# Nanobody mutations at a predicted interface with ammonia monooxygenase

A tryptophan on one of the target's strands marked this site, which also offered small hydrophobic patches and several glutamates. The target was a sequence annotated as ammonia monooxygenase from Gammaproteobacteria, possibly a single domain, and the binder was a 118-residue nanobody.

Target sequence: MAKVEKLRGNSIKHETFIVECPGCKTLHQIWTTGPVKWSFNGDYERPTFSPSLFVNPDGSNPTVPKCHSFIRNGIWEFLSDCTHELAGQKVPMIEVE

Starting nanobody: QVQLVESGGGLVRPGGSLRLSCAASGSVSDLVIVGWYRQAPGKQRELVARIILYDRIKYADSVKGRFTISRDNAKNAVYLQMNSLKPEDTAVYYCNADDSDNNPPPYWGQGTQVTVSS

Here is the predicted structure of the unmutated complex.
């Protein structure tokens, strides 16, 4: 399994990648086409996505963490404003299962 | 925006079965990731089962062989069939989904209580 996976299928509206977040313990989607999009370096072993990812940024959903990060060269760089256990840490990406 | 509503929880004896349902306000066929999570008192929320698209399924090790996740586009619902229930399965169960829309927050239901007790 790879550290990033491109979703394929008829229901996919925008070019979509998924990654496993070790802080949130769930998948995050990253889009490279559409009205809100990221750049991807095309490296499935050492992915880089730009700009940062920000899940639940206003904290309005109390059932999910805030997750603010960069993905650079296959490394999660979690910013200190995350509300999960990996806040402020850099950790290797894990494979999507 | 998609709203998710869980139903089918309740009190059941060990060894029993329950079927949880998750109704979506939009079309279930537009959801690219669907899943069930659970949270027991004092514990972190944990993945129970998920489907990516239609055929890639992951189960937590503690439920493999006992629980089955499915989605049914004709009934516009996601299901969790829970068999051979144990007291350790007692938790609030949450439905979760992502659609293919660009950068929405993940959708979560409000949860349904499952209690396994004699």
């Amino acid at each position: 399994m790879a550290k990033v996976e491109k979703l394929r299928g008829n229901s996919i509206k925008h070019e979509t990648f998924i990654v496993e977040c070790p802080g949130c313990k769930t998948l995050h989607q990253i889009w490279t086409t559409g009205p809100v999009k990221w750049s991807f370096n095309g490296d499935y072993e050492r992915p880089t996505f730009s700009p940062s990812l920000f899940v639940n940024p206003d904290g309005s959903n109390p059932t999910v963490p805030k997750c603010h990060s960069f993905i650079r060269n296959g490394i999660w760089e979690f910013l200190s404003d995350c509300t999960h256990e990996l806040a402020g840490q850099k950790v290797p990406m894990i494979e999507v299962e | 925006q998609v709203q998710l509503v869980e139903s089918g929880g309740g009190l059941v004896r060990p060894g029993g079965s329950l079927r949880l349902s998750c109704a979506a306000s939009g079309s279930v066929s537009d959801l690219v990731i669907v899943g069930w999570y659970r949270q027991a008192p004092g514990k972190q929320r944990e993945l129970v089962a998920r489907i990516i698209l239609y055929d890639r399924i992951k189960y937590a090790d503690s439920v493999k062989g006992r629980f089955t996740i499915s989605r049914d586009n004709a009934k516009n619902a996601v299901y969790l069939q829970m068999n051979s229930l144990k007291p350790e399965d007692t938790a609030v169960y949450y439905c979760n989904a992502d659609d293919s829309d660009n950068n929405p927050p993940p959708y979560w239901g409000q949860g349904t209580q499952v209690t396994v007790s004699s």

All structures and outcomes here came from computational prediction, and none from experiment. Residues are numbered sequentially along each chain, without an antibody scheme, and belong to the nanobody unless labelled as the target's.

In the starting model, the third binding loop (CDR3) lay against target W31, while CDR1 and CDR2 covered target I12, I18 and L27. This design was the first baseline. Each round mutated the baseline, which was replaced only when a variant scored above it.

## Round 1: R56Y + N102V

R56 formed a salt bridge with target E5 and hydrogen-bonded to the backbone of target V96 and E97. N102 rested on target W31, P35 and V36, bonding to the valine's backbone. The variant was predicted to bind far worse. No reliable pose emerged, though neither replacement could be expected to reproduce the original polar interactions.

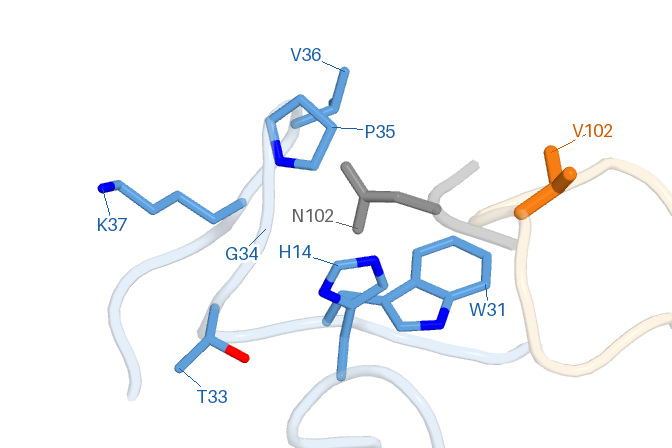
N102V, overlaid on the earlier pose near target W31, P35 and V36, with the old side chain gray, the new one orange and target residues blue. Throughout, dashed lines are the polar contacts of just the one model drawn; the text goes by what most predictions agree on, which may be fewer bonds.

## Round 2: R56Y + D99L + S100F + D101G

R56 paired with target E5, and D101 with target K13. The D99 backbone bonded to target Q29, and S100 to the backbone of target S11. Predicted binding was much weaker. The nanobody could not be placed with confidence, possibly because charge pairing was removed in both CDR2 and CDR3.

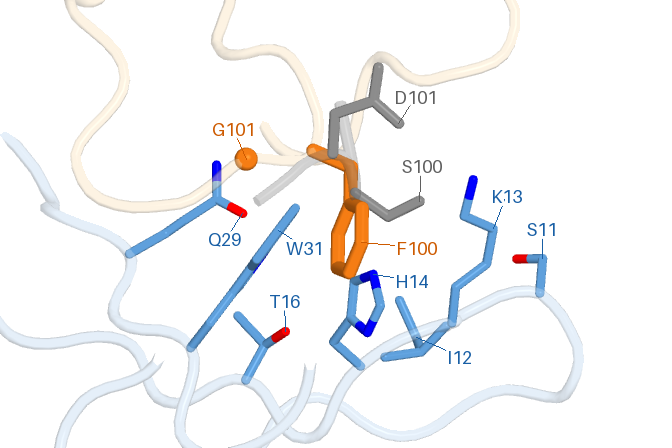
S100F + D101G beside target S11, K13 and H14.

## Round 3: V32I + D98N + N102K + P106I

V32 lay against target I12, and N102 against target W31, P35 and V36. D98 only grazed target Q29, as P106 did target V55 and N61. This variant scored far above the baseline and replaced it.

N98 now contacted and hydrogen-bonded to target Q29, and D101 added a bond to target H14. I32 stayed on target I12, while K102 and I106 made only marginal contact. A neutral amide may have suited the target glutamine better than a carboxylate did, but no mutation was tested alone.

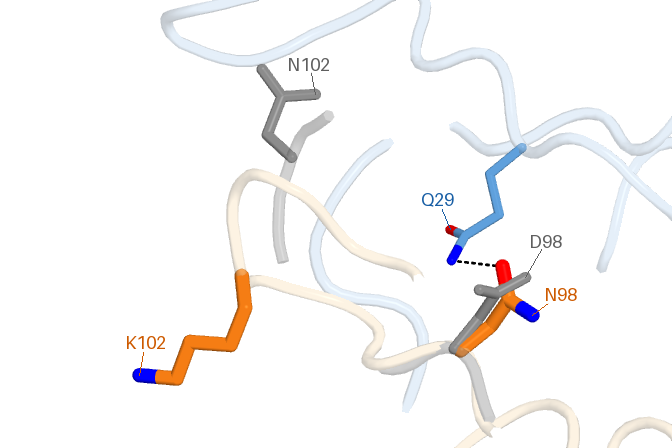
N102K + D98N with target Q29, the earlier nanobody overlaid on the new pose.

## Round 4: S100H + D101N

S100 brushed target S11, K13, H14 and W31, while D101 made a salt bridge to target K13 and a hydrogen bond to target H14. The pair was predicted to impair binding severely. H100 made hydrogen bonds with target K13 and W31, but N101 hardly reached the lysine. The new bonds probably could not make up for the lost charge pair.

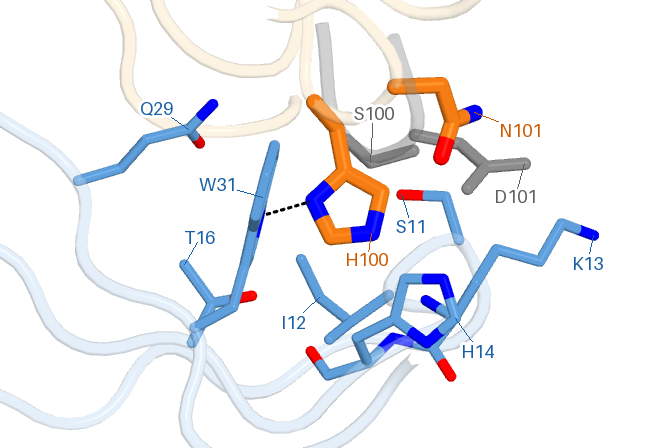
S100H + D101N near target K13, H14 and W31.

## Round 5: L53A + N103S

L53 lightly touched target R8, S11 and I12, and N103 skimmed target V36. By the model, the variant was less likely to bind. A53 kept only a faint contact with target R8, S103 had no consistent partner, and N98 no longer rested on target Q29. Even peripheral side chains may have helped seat the loops.

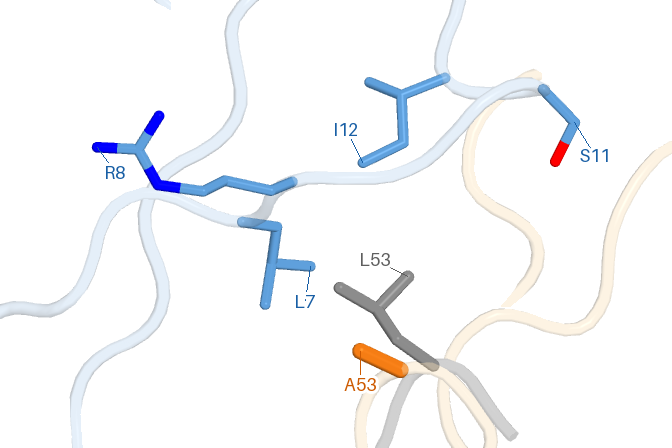
L53A beside target L7, R8, S11 and I12.

## Round 6: I32L + N98R + S100F

I32 sat on target I12, N98 bonded to target Q29, and S100 lay loosely by target K13. The variant scored far below the baseline. With no dependable pose, the cause remained uncertain, although arginine and phenylalanine could have crowded this part of CDR3.

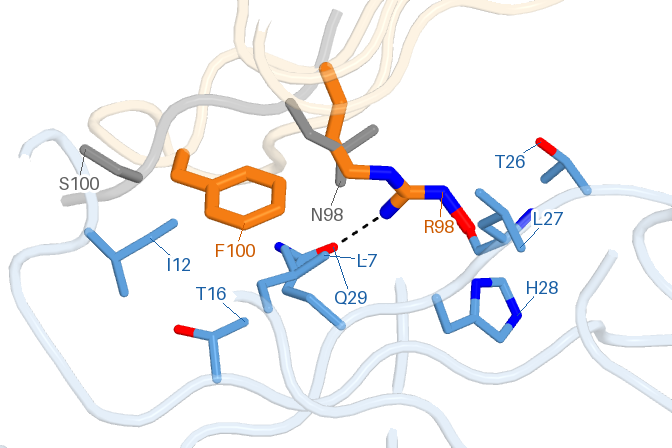
S100F + N98R near target I12, L27 and Q29.

## Round 7: R50S + N98I + S100K + K102E

R50 paired with target E20 and lay across target L27, and N98 bonded to target Q29. S100 and K102 both grazed target W31. Predicted binding was far weaker, and the model settled on no clear arrangement. Removing the arginine's salt bridge and the asparagine's hydrogen bond plausibly contributed.

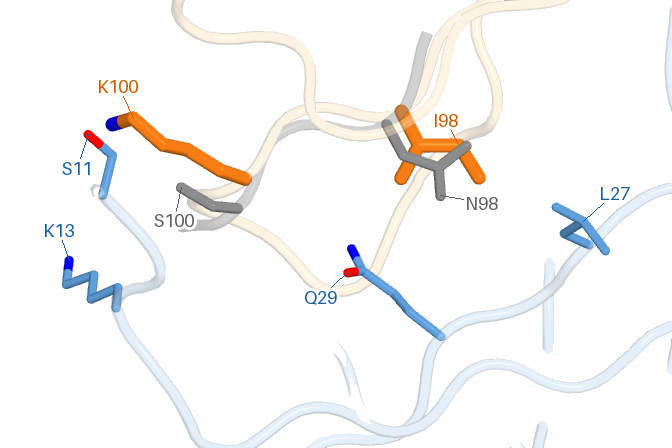
S100K + N98I with target S11, K13, L27 and Q29.

## Round 8: I32T + I106T

I32 contacted target I12, whereas I106 scarcely reached target T26 and L27. The variant was predicted to bind better and became the baseline.

T32 met target L7 and hydrogen-bonded to target Q29, which N98 released. T106 had no lasting contact, but I52 gained target I18, and S100 and N103 engaged target W31. Threonine, carrying both a methyl and a hydroxyl, may have suited the mixed surface facing position 32, though its effect was not isolated.

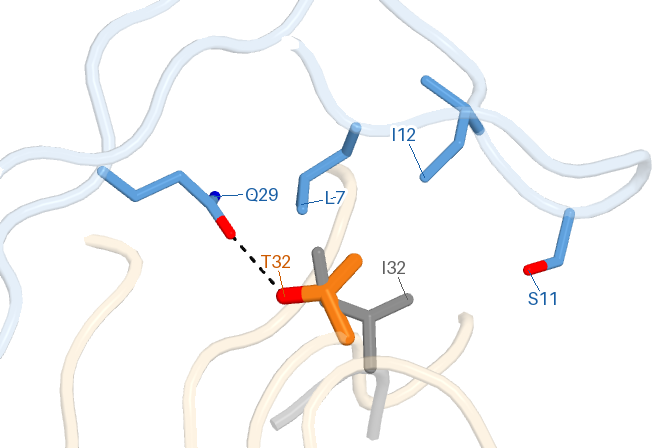
I32T among target L7, S11, I12 and Q29.

## Round 9: N103G + P105D + T106I

N103 leaned on target W31 and V36, and P105 on target W31, while T106 lacked a steady partner. Predicted binding was stronger, and all three mutations were carried forward.

The G103 backbone bonded to target Q29, and D105 skimmed target V55 and N56. I106, previously marginal, now nestled among target C24, T26, H28 and V64. N96 gained a hydrogen bond to target T26, and N98 to the backbone of target L27. Adding glycine and removing proline probably let CDR3 settle along this strand, which would explain why isoleucine now found more to touch.

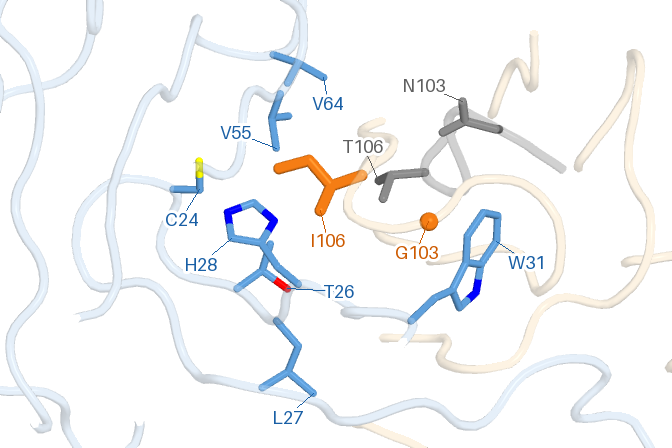
T106I + N103G near target C24, T26, H28, W31 and V64.

## Round 10: S100Q + K102W + G103F

S100 and K102 were at the fringe of target W31, and the G103 backbone bonded to target Q29. The model rated this variant much less likely to bind. Q100 bonded to target K13, H14, T16 and Q29, and F103 reached target V36. However, N98 and P104 lost their bonds to target L27 and H28, suggesting that the loop's fit along the strand mattered more than added contacts.

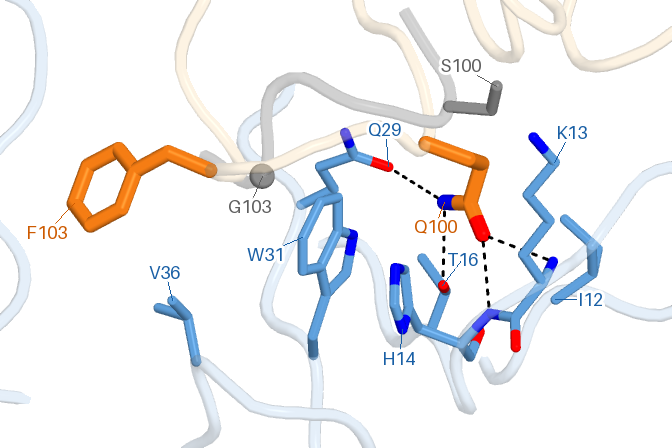
S100Q + G103F near target K13, H14, Q29 and V36.

## Round 11: D30H + I52S + G103N

D30 bonded to target S11, I52 covered target I18 and L27, and G103 bonded to target Q29. The combination was predicted to bind far worse. H30 and S52 made no stable contact, N103 only brushed the target, and N98 lost its bond to target L27. Poorer hydrophobic cover and a shifted CDR3 were both plausible causes.

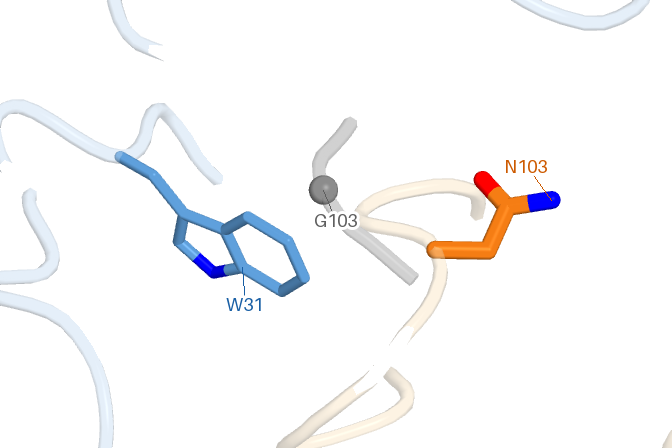
G103N beside target W31, the earlier nanobody overlaid on the new pose.

## Round 12: I33V + I52L + S100I + Y107R

I33 and I52 shared target L27, with I52 also on target I18. S100 grazed target W31, and Y107 target N61 and V64. The result scored far below the baseline. V33 kept target L27 but L52 lost it, and I100 reached target I12 and T16. P104 lost its bond to target H28, so the mutations may have disturbed both the hydrophobic patch and CDR3.

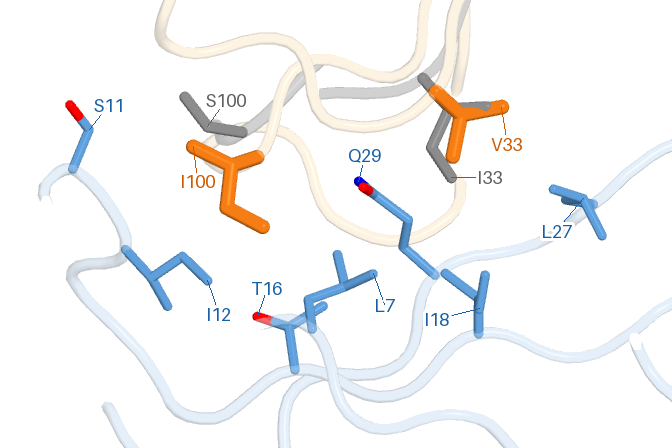
S100I + I33V near target I12, T16, I18 and L27.

## Round 13: R50V + K58Y

R50 and K58 formed salt bridges with target E20 and E97, respectively. Replacing them was predicted to impair binding greatly. No trustworthy pose was found, consistent with this acidic part of the target needing positive charge from CDR2.

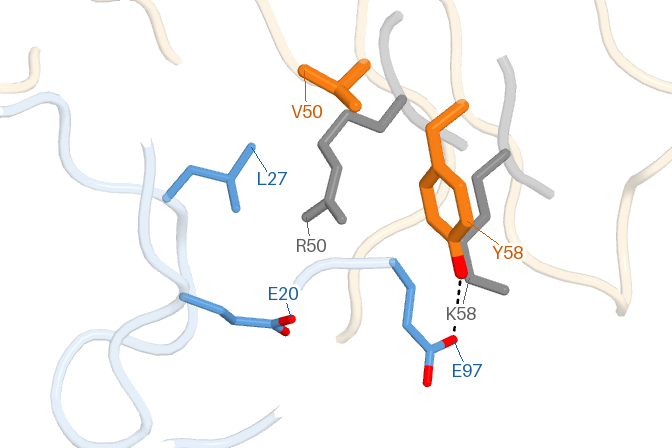
K58Y + R50V with target E20, L27 and E97.

## Round 14: D30E + Y54E + R56N + G103D

D30 bonded to target S11, which Y54 grazed. R56 paired with target E5, and G103 bonded to target Q29. Predicted binding was much weaker. The new residues touched the target faintly or had no steady contact, and the salt bridge to target E5 disappeared. Making CDR2 more negative near target glutamates was probably unfavorable.

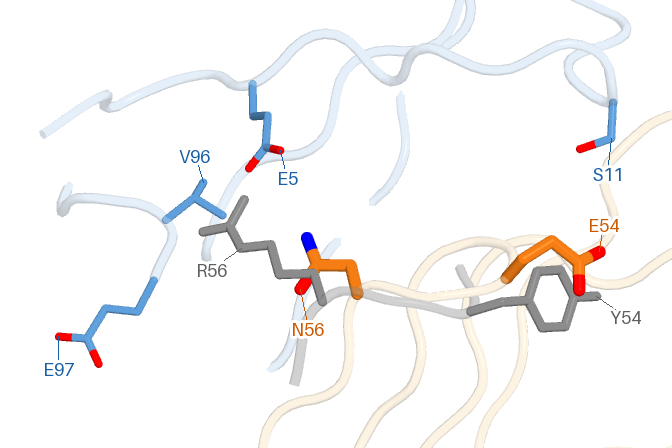
R56N + Y54E near target E5, S11, V96 and E97.

## Round 15: Y54G + I106P

Y54 made slight contact with target S11, while I106 sat among target C24, T26, H28 and V64. The variant was predicted to bind worse. Neither new residue held a contact, and N96 and N98 lost their bonds to target T26 and L27. Proline may have both vacated the patch and bent the loop away.

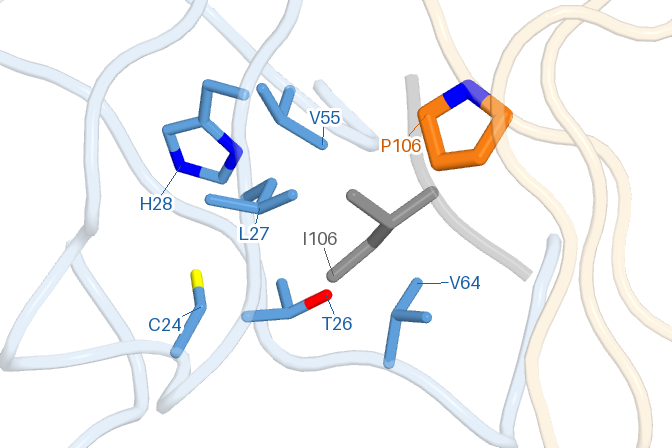
I106P beside target C24, T26, H28 and V64.

## Round 16: D30T + D101R + G103Y

D30 bonded to target S11, D101 paired with target K13, and G103 bonded to target Q29. By the model, binding became far less likely. Y103 found target V36, F54 and P57, but T30 lost contact and N98 lost its bond to target L27. R101 could not pair with the lysine, a loss that the new aromatic contacts apparently did not offset.

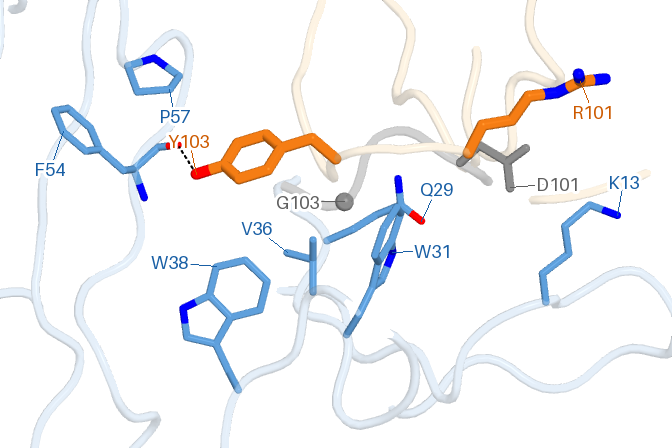
G103Y + D101R near target K13, V36, F54 and P57.

## Round 17: I33D + Y54S + N98Y + P104F

I33 and N98 engaged target L27, and Y54 brushed target S11. P104 rested on target W38 and bonded through its backbone to target H28. This variant scored far below the baseline and gave no reliable pose. A charge beside the target leucine and bulky rings along the strand were both possible causes.

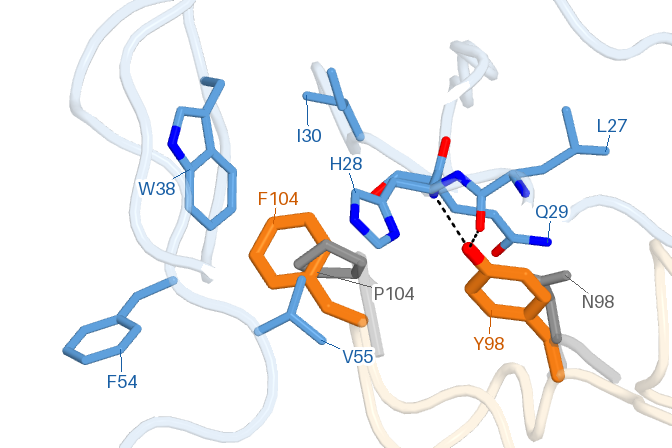
P104F + N98Y near target L27, H28, Q29 and W38.

## Round 18: I52V + N96W

I52 covered target I18 and L27, and N96 hydrogen-bonded to target T26. The pair was predicted to bind much worse. The shorter V52 hardly reached its patch, and W96 touched target T26 without bonding. Y37, N98 and P104 lost their bonds to target T26, L27 and H28, suggesting that the large indole displaced its neighbors.

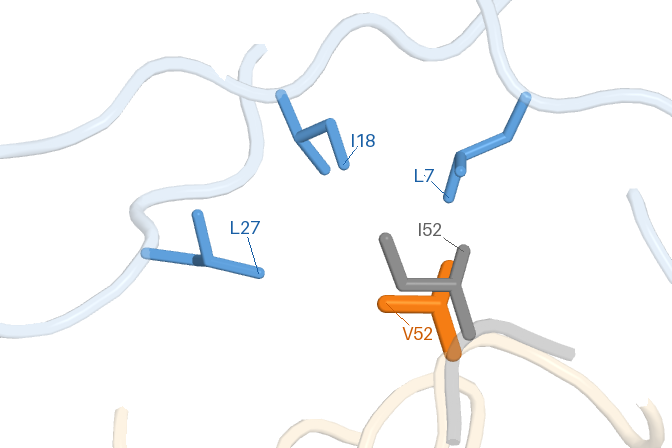
I52V with target L7, I18 and L27.

## Round 19: R50P + N96F + D101L + D105E

R50 and D101 paired with target E20 and K13, N96 bonded to target T26, and D105 skimmed target V55 and N56. Predicted binding was far weaker, and the pose was uncertain. Nonpolar replacements could not supply these polar interactions, and proline may also have distorted the start of CDR2.

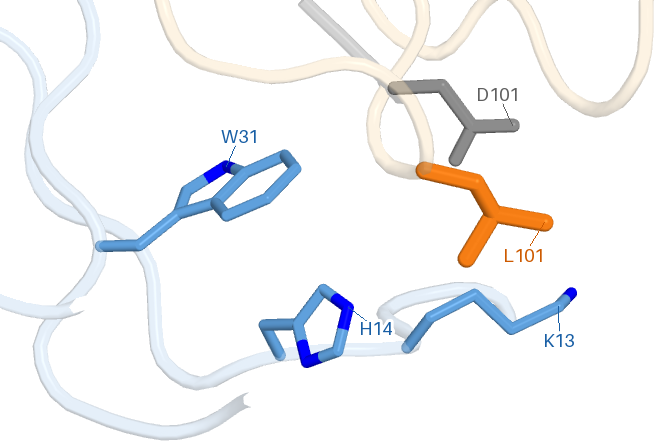
D101L beside target K13, H14 and W31.

## The resulting design

The round 9 design was the best overall and scored far above the start, with a confidently predicted interface. It carried V32T + D98N + N102K + N103G + P105D + P106I.

Final nanobody: QVQLVESGGGLVRPGGSLRLSCAASGSVSDLTIVGWYRQAPGKQRELVARIILYDRIKYADSVKGRFTISRDNAKNAVYLQMNSLKPEDTAVYYCNANDSDKGPDIYWGQGTQVTVSS

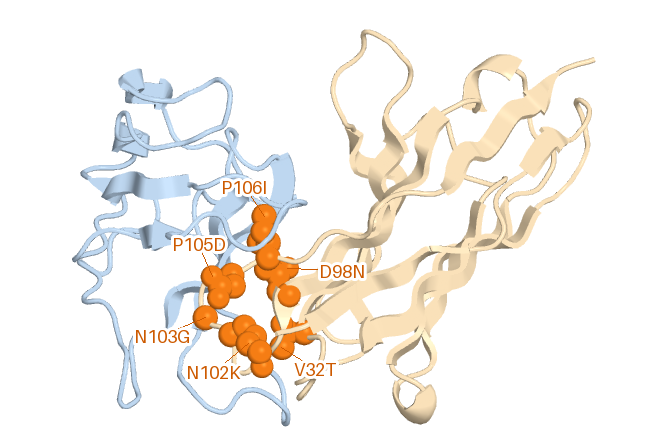
The whole final complex, with the target pale blue, the nanobody pale orange and side chains that differ from the start as orange spheres.

## What this target wants from a binder

Because every round combined mutations, preferences at single positions remained inferences. The predictions favored matched charges: basic R50, R56 and K58 facing target E20, E5 and E97, and acidic D101 facing target K13. They also favored branched hydrophobic side chains, with I33 and I52 on target L27 and I52 on target I18. I106 fitted against target C24, T26, H28 and V64, but only in the loop containing G103 and D105.

Along the target stretch from T26 to Q29, the model preferred compact polar side chains at T32, N96 and N98, together with backbone hydrogen bonds from D99, G103 and P104. Framework residues Y37, Q44 and W108 also made contact but were never varied.

The predictions argued against removing salt bridges, substituting I52, putting bulky residues at 96, 98 or 100, or giving G103 a side chain. Variants that gained contacts elsewhere while loosening CDR3 from the target strand consistently scored below the baseline.